Student: What is the target?

Tutor: It is an AsnC family transcriptional regulator from Aliiruegeria, possibly just one domain of it.

Student: The target sequence is MNNCVFVQIRCAPGTTYEVADAIALREIHSELFSTSGEYDLLLKLYVPEGADVGHYINENVACIPNVQRTLTTMTFRAF

Our starting binder, a nanobody, is QVQLVESGGGLVQAGDSLTLSCAASGRTSGIYVMGWFRQHPGKEREFVASIMWFTGSTYYADSVKGRFTISRDDVKNMVYLQMNSLKPEDTAVYYCAADLRVRGLLRPESYDYWGQGTQVTVSS

This is the structural model for those sequences.
């Protein structure tokens, strides 16, 4: 199991499905949920072993059009 | 649960057209993506086409781009694959697939629900 991180994503108004489609097109090991509150999406992301987590998120998530803000939560151990 | 049933397969000549249909039933309100895969004899399933349910965006494998068209009918919960200019290389079992989650669209592992398959045979 590669590192698991959670990324909360805030999308420009009315663009949540477009952002979701763009994430699907990345073909990365992840799971995506719609959420309420300040953020629109929660992405559970499995970063490949040896990859720089920040760089991986920038390349696959933060670069997507209509992504306004991200908040990354690193994890250390699953129980 | 989602059930998928393909239809429209058969034997055709090279250059012919054929339309495949996929009927979705069950808990279809949650479908995010539907698509078509095909399996050549002795090979693994390969991506053919997909349609994103909410945006309507379509994606195609390079080998079928320009010849095949995926479409949907939201009212009937149907997905169609219009196959034009068929080649012997298109001979395969064609599978309808669906997923409720955003996991990707090109790999069979990204889809939880599958039909039984329909045979398409293109003779020279």
């Amino acid at each position: 199991m590669n590192n698991c991180v959670f990324v909360q994503i805030r999308c420009a108004p009315g663009t949540t499905y477009e952002v979701a489609d763009a994430i699907a097109l990345r073909e990365i090991h992840s799971e995506l949920f719609s959420t309420s509150g300040e953020y629109d999406l929660l992405l559970k992301l499995y970063v490949p072993e040896g990859a720089d987590v920040g760089h991986y998120i920038n390349e696959n998530v933060a670069c997507i059009p209509n992504v306004q803000r991200t908040l990354t939560t690193m994890t250390f151990r699953a129980f | 649960q989602v059930q998928l049933v393909e239809s429209g397969g058969g034997l055709v000549q090279a250059g012919d057209s054929l339309t495949l249909s996929c009927a979705a039933s069950g808990r279809t309100s949650g479908i995010y993506v539907m698509g078509w895969f095909r399996q050549h004899p002795g090979k693994e399933r390969e991506f053919v086409a997909s349609i994103m349910w909410f945006t309507g965006s379509t994606y195609y494998a390079d080998s079928v781009k320009g010849r095949f068209t995926i479409s949907r009918d939201d009212v009937k919960n149907m997905v169609y694959l219009q196959m034009n200019s068929l080649k012997p290389e298109d001979t395969a079992v064609y599978y309808c697939a669906a997923d409720l989650r955003v996991r990707g669209l090109l790999r069979p592992e990204s889809y939880d629900y599958w039909g039984q398959g329909t045979q398409v045979t293109v003779s020279s």

Where is the site?

Tutor: It includes the target's helical stretch from Tyr17 to Leu25, loop residues Arg26 and Glu27, and strand residues Ser30 and Leu32. Numbering is sequential along each chain, not an antibody scheme. All structures and binding effects here are computed rather than measured, so they may be mistaken.

Student: With the starting binder as our reference, what do Thr55Glu in CDR2 and Val102Trp and Leu105Arg in CDR3 do?

Tutor: The reference has no reliable placement on the target, so its residues have no known contacts. The variant ranks worse and is also unplaced.

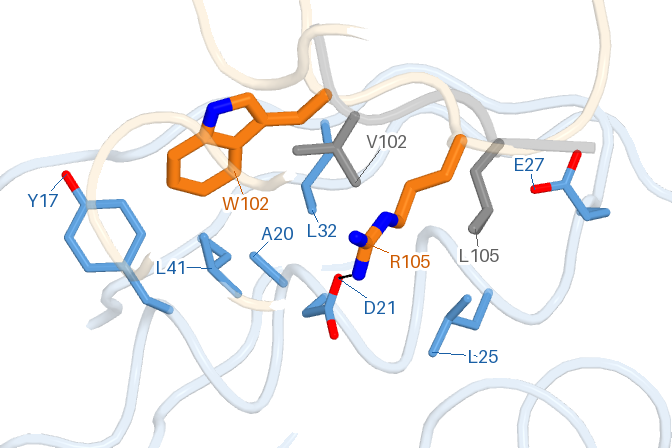
Val102Trp and Leu105Arg with target Tyr17, Asp21 and Glu27, showing old side chains in gray, new ones in orange and target residues in blue. In every panel, a dashed line is a polar contact in that particular model; the text counts only contacts that most of the models share.

Student: What about Met52Asn in CDR2, with Leu106Arg in CDR3?

Tutor: Predicted affinity decreases. Both swap hydrophobic side chains for polar ones, but no trustworthy pose shows whether that matters.

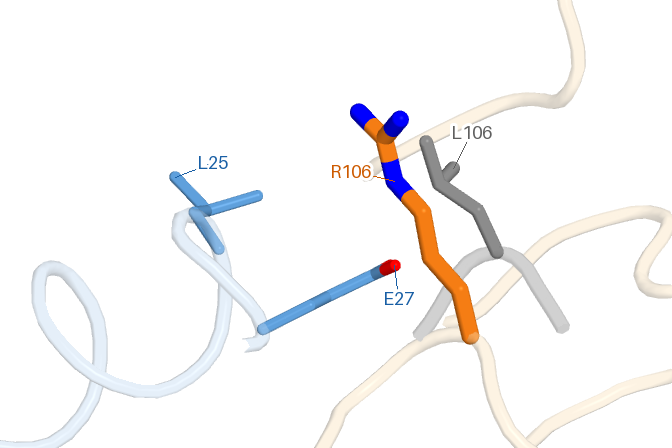
Leu106Arg with target Leu25 and Glu27.

Student: And Tyr32Trp in CDR1, with Gly104Ala in CDR3?

Tutor: This added bulk is predicted to be damaging, and the binder's position stays uncertain.

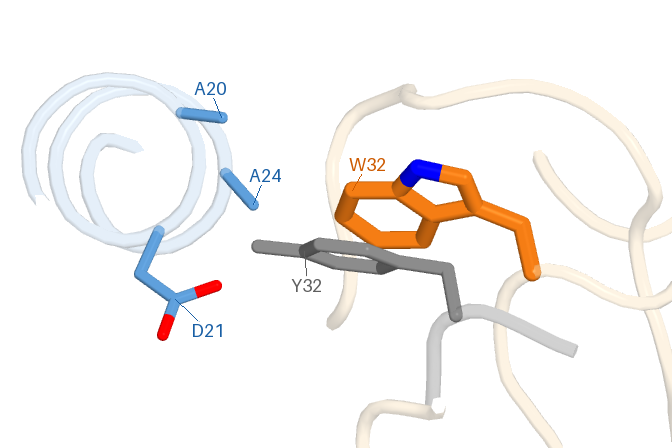
Tyr32Trp with target Ala20, Asp21 and Ala24.

Student: How do Met52Ser, Gly104Trp and Leu105His fare?

Tutor: They rank worse, with no dependable contacts to explain it.

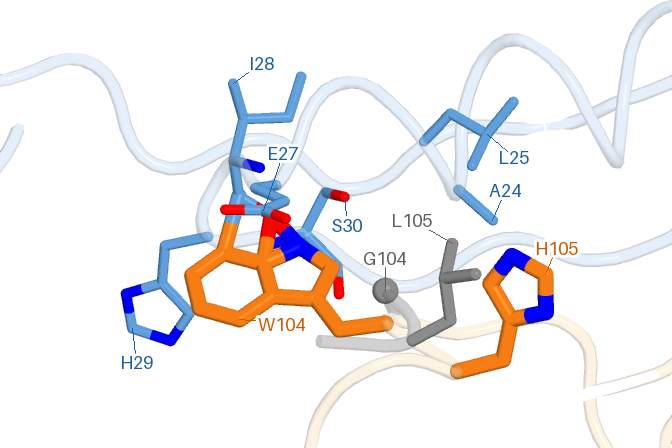
Gly104Trp and Leu105His with target Ala24, Leu25 and Glu27.

Student: Suppose we combine Met52Asn and Phe54Leu in CDR2 with Gly104Arg?

Tutor: The combination is predicted to destabilize the complex, and no clear pose emerges.

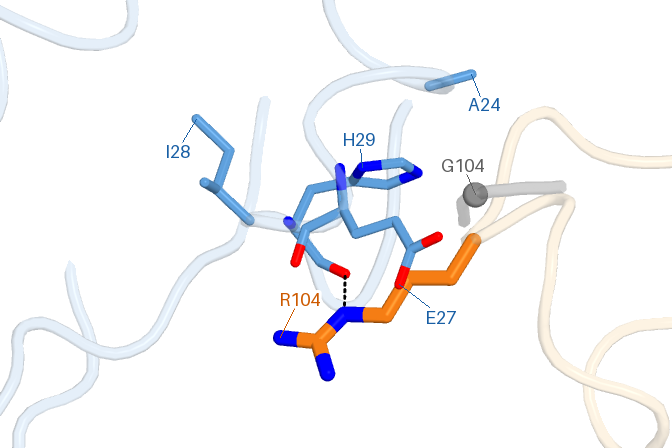
Gly104Arg with target Ala24, Glu27 and His29.

Student: What about Tyr32Met, with Thr55Lys and Tyr59Leu in CDR2?

Tutor: Predicted affinity decreases. Two aromatic rings are gone, but their roles cannot be read from an unplaced binder.

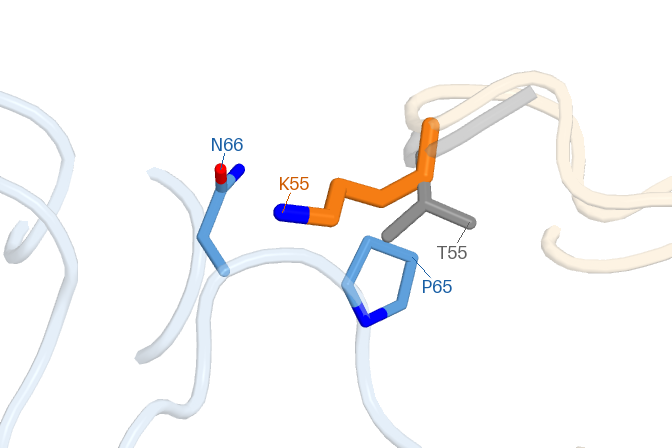
Thr55Lys with target Pro65 and Asn66, the old binder overlaid on the new pose.

Student: And Met52Phe, Phe54Arg and Leu106Lys?

Tutor: This more positively charged variant ranks worse, its docking unresolved.

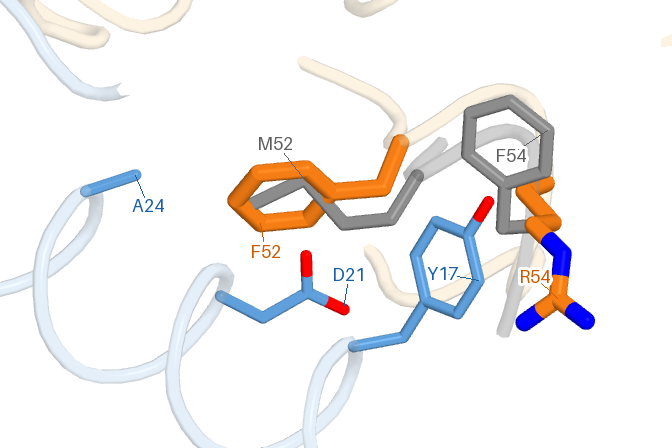
Met52Phe and Phe54Arg with target Tyr17, Asp21 and Ala24.

Student: What happens with Thr55Leu and Val102Lys?

Tutor: The pair is predicted to be damaging and gives no credible pose. The starting binder remains the reference.

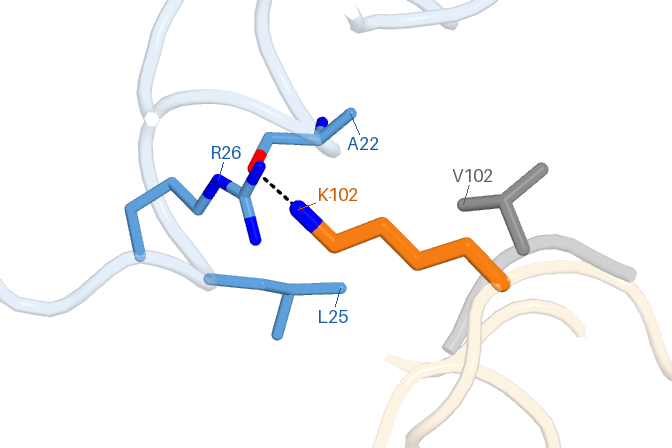
Val102Lys with target Ala22, Leu25 and Arg26, the old binder overlaid on the new pose.

Student: How about Met52Phe and Ser57Asn, both in CDR2?

Tutor: Neither old residue has an assignable contact. This variant ranks better and becomes the reference, with a defined pose. Phe52 rests on the target's Asp21, Ala24 and Leu25, while Asn57 hydrogen bonds to its Glu18 and Asp21. The ring probably covers a hydrophobic patch while the amide satisfies neighboring acids. Phe52 also appeared in a poorer variant, so it guarantees nothing alone.

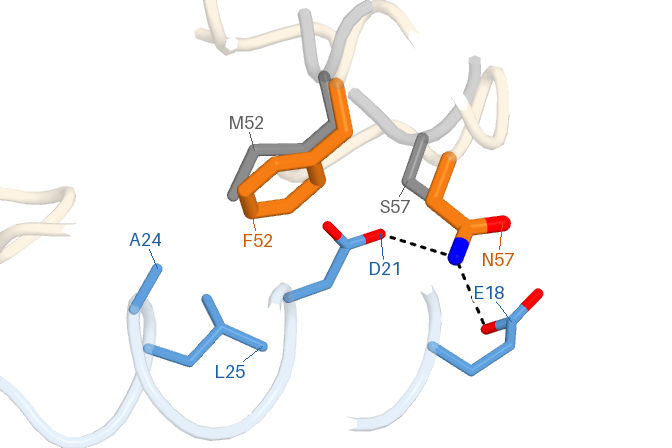
Met52Phe and Ser57Asn with target Glu18, Asp21, Ala24 and Leu25.

Student: From there, what do Phe54Val, Gly104Phe and Leu105Ile do?

Tutor: Phe54 lies against the target's Tyr17, and Gly104 grazes its Ala24 and Glu27. Leu105 contacts target Leu25 and makes a backbone hydrogen bond to Glu27. Predicted affinity decreases sharply, and the pose becomes unreliable. Any of these changes in shape could be responsible.

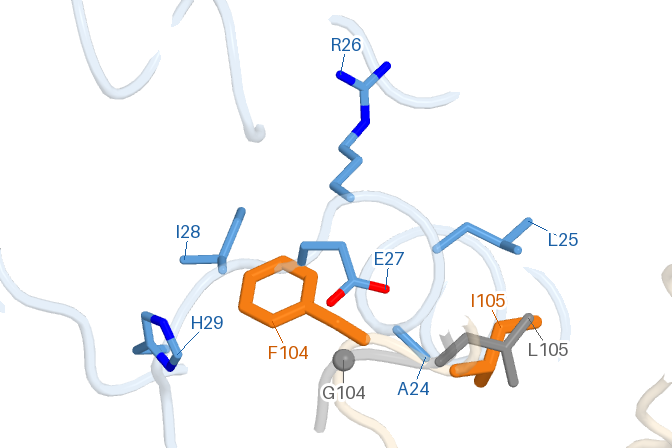
Gly104Phe and Leu105Ile with target Ala24, Leu25 and Glu27, overlaid on the reference pose.

Student: What if Tyr32Phe accompanies Phe54Val and Gly104Phe instead?

Tutor: Tyr32 hydrogen bonds to the target's Asp21 and to the backbone of Ala20 and Asp21. The variant ranks far worse and cannot be placed. Losing the hydroxyl might matter, but the other two substitutions are shared with the previous variant.

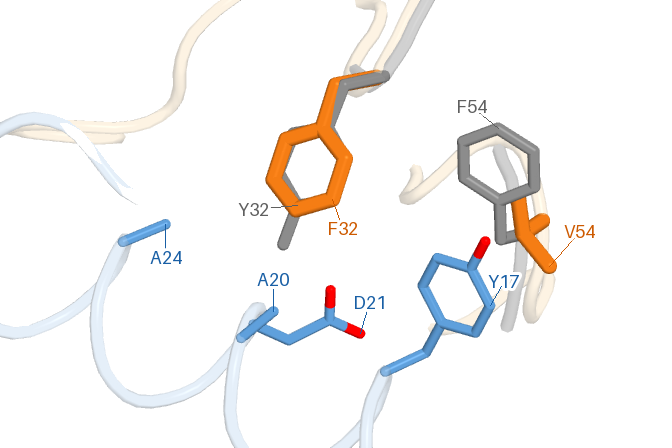
Tyr32Phe and Phe54Val with target Tyr17, Ala20 and Asp21, overlaid on the reference pose.

Student: And just Phe54Val with Gly104Phe?

Tutor: These replace the ring against target Tyr17 and the glycine beside target Ala24 and Glu27. They are predicted to destabilize the complex greatly, leaving no clear pose. This pair therefore suffices for the loss in this background, perhaps because the CDR3 loop cannot accommodate a ring as it stands.

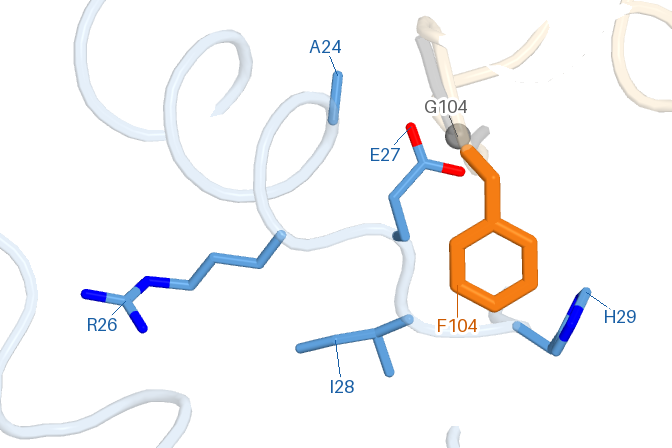
Gly104Phe with target Ala24, Arg26 and Glu27, overlaid on the reference pose.

Student: What about Phe52Pro, with Leu106Arg and Arg107His in CDR3?

Tutor: Phe52 covers the target's Asp21, Ala24 and Leu25. Leu106 touches target Glu27 and makes a backbone hydrogen bond to it, while Arg107 forms a salt bridge with it. The variant ranks worse, with uncertain docking. Proline offers less surface and histidine is mostly uncharged, so both packing and charge pairing may suffer.

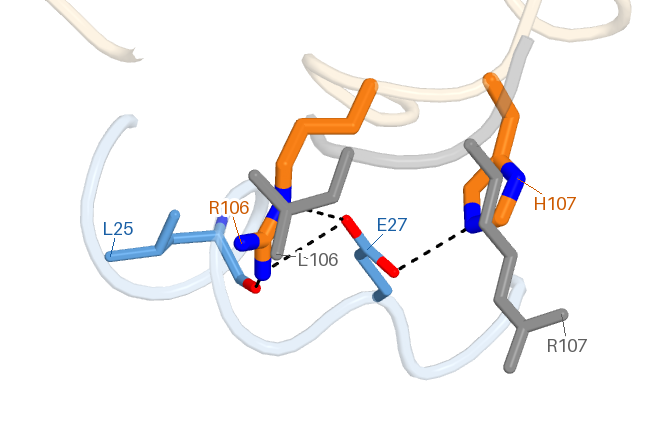
Leu106Arg and Arg107His with target Leu25 and Glu27.

Student: How do Tyr32Phe, Phe54Val and Leu105Ile fare together?

Tutor: The old residues supply the hydrogen bonds to target Ala20 and Asp21, the Tyr17 contact, and the contacts with Leu25 and Glu27, respectively. The set is predicted to be advantageous and becomes the reference. Phe32 trades hydrogen bonds for packing on the target's Ala20 and Ala24, whose methyl groups plausibly suit a nonpolar ring. Val54 and Ile105 keep their predecessors' contacts, and binder Thr55 now meets target Asp21. Valine is evidently acceptable at 54, which casts suspicion on Gly104Phe in the earlier combinations.

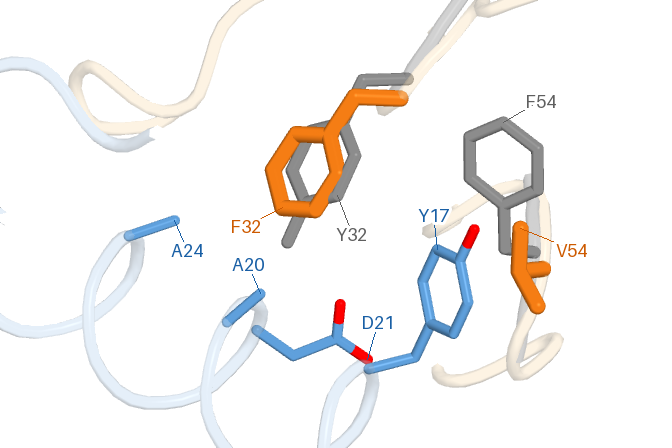
Tyr32Phe and Phe54Val with target Tyr17, Ala20, Asp21 and Ala24.

Student: What do Phe52Lys, Ile105Tyr and Leu106Met do?

Tutor: Phe52 and Ile105 both lean on the target's Leu25, and the backbones at 105 and 106 hydrogen bond to its Glu27. Predicted affinity decreases steeply, with no convincing pose. Lysine may be a poor cover for the hydrophobic patch, and tyrosine may crowd it.

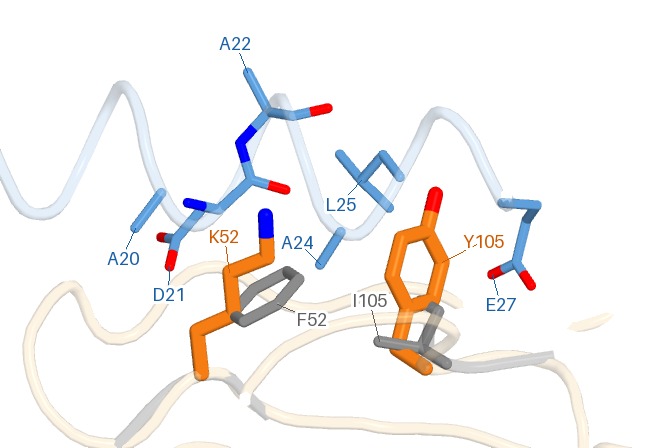
Phe52Lys and Ile105Tyr with target Ala24, Leu25 and Glu27, overlaid on the reference pose.

Student: And Leu100Gln, Gly104Phe and Leu106Gln, all in CDR3?

Tutor: Leu100 has no persistent target contact, Gly104 only brushes target Ala24 and Glu27, and Leu106 packs and hydrogen bonds against Glu27. This variant ranks far better and becomes the reference. Phe104 lies across the target's Leu25, Arg26 and Glu27, while neither glutamine holds a lasting contact. Ile105 gives up its hydrogen bond to Glu27, instead packing on target Ala24 and bonding to it backbone to backbone. The loop seems to reseat, which could explain why Phe104 fits now, though no substitution can be credited alone.

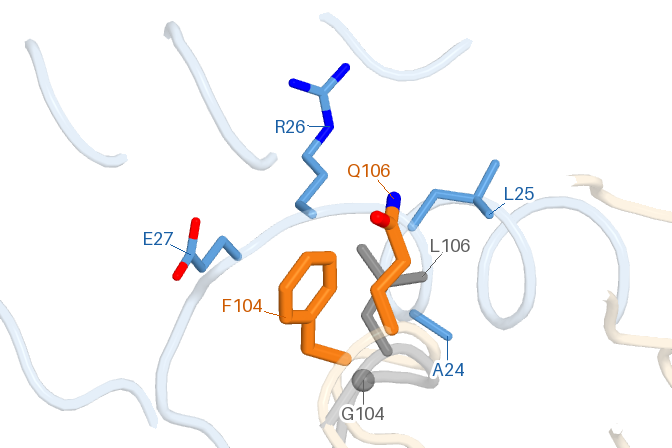
Gly104Phe and Leu106Gln with target Ala24, Leu25, Arg26 and Glu27.

Student: What about Phe52Lys, Val102Glu and Phe104Lys?

Tutor: Val102 nestles among the target's Ala20, Ile23, Ala24 and Leu32, while the rings cover its Asp21, Ala24 and Leu25 and its Leu25 to Glu27 stretch. The change is predicted to be severely damaging, and no reliable pose remains. Burying charges in these packing positions is probably costly, even with target acids nearby.

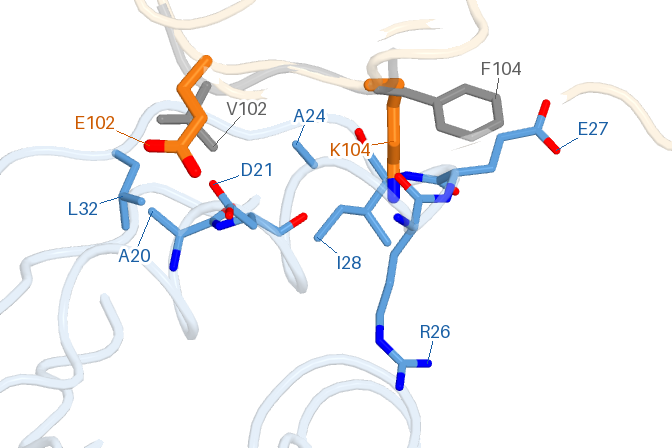
Val102Glu and Phe104Lys with target Ala20, Ala24, Glu27 and Leu32, overlaid on the reference pose.

Student: And Thr55Val with Tyr59Ile?

Tutor: Thr55 sits against the target's Tyr17, Glu18 and Asp21, hydrogen bonding to Asp21, and Tyr59 rests on its Leu25. The variant ranks far worse and loses its defined placement. Valine has threonine's shape without the hydroxyl, and isoleucine has less reach than tyrosine, so either loss could explain it.

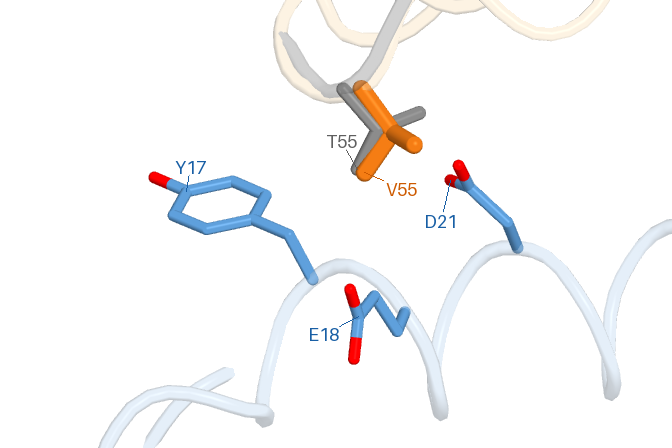
Thr55Val with target Tyr17, Glu18 and Asp21.

Student: Which design is best overall?

Tutor: The one carrying Tyr32Phe, Met52Phe, Phe54Val, Ser57Asn, Leu100Gln, Gly104Phe, Leu105Ile and Leu106Gln. It ranks far better than the start, with a confidently predicted interface.

Its sequence is QVQLVESGGGLVQAGDSLTLSCAASGRTSGIFVMGWFRQHPGKEREFVASIFWVTGNTYYADSVKGRFTISRDDVKNMVYLQMNSLKPEDTAVYYCAADQRVRFIQRPESYDYWGQGTQVTVSS

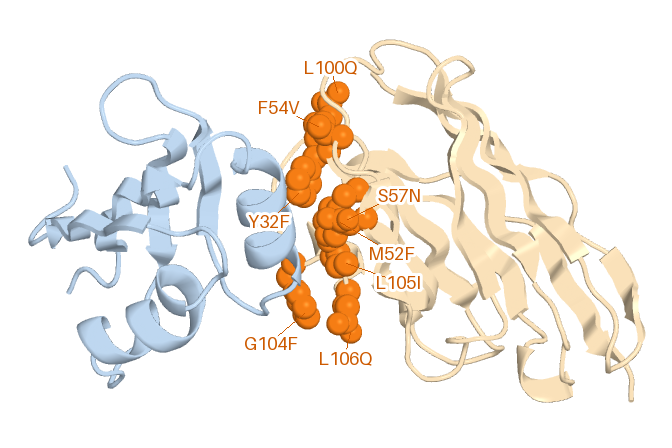
The final complex, with the target pale blue, the binder pale orange and side chains that differ from the start as orange spheres.

Student: So what does this target want from a binder?

Tutor: The predictions favor hydrophobic cover for the target's Ala20, Ile23, Ala24, Leu25 and Leu32, shared among the binder's aromatic Phe32, Phe52 and Tyr59 and its branched Val102 and Ile105. Binder Val54 suffices against target Tyr17. Around that patch, they favor small hydrogen bonding residues, Thr55 and Asn57, facing the target's Glu18 and Asp21, and a positive Arg107 paired with its Glu27.

Phe104 is favored over the target's Leu25 to Glu27 stretch, but only in the background that includes Gln100 and Gln106. The predictions argue against putting charges at binder positions 52, 102 and 104, or removing the Thr55 hydroxyl and Tyr59 ring together. Every substitution was assessed in company, so these preferences are firmer for combinations than for single residues.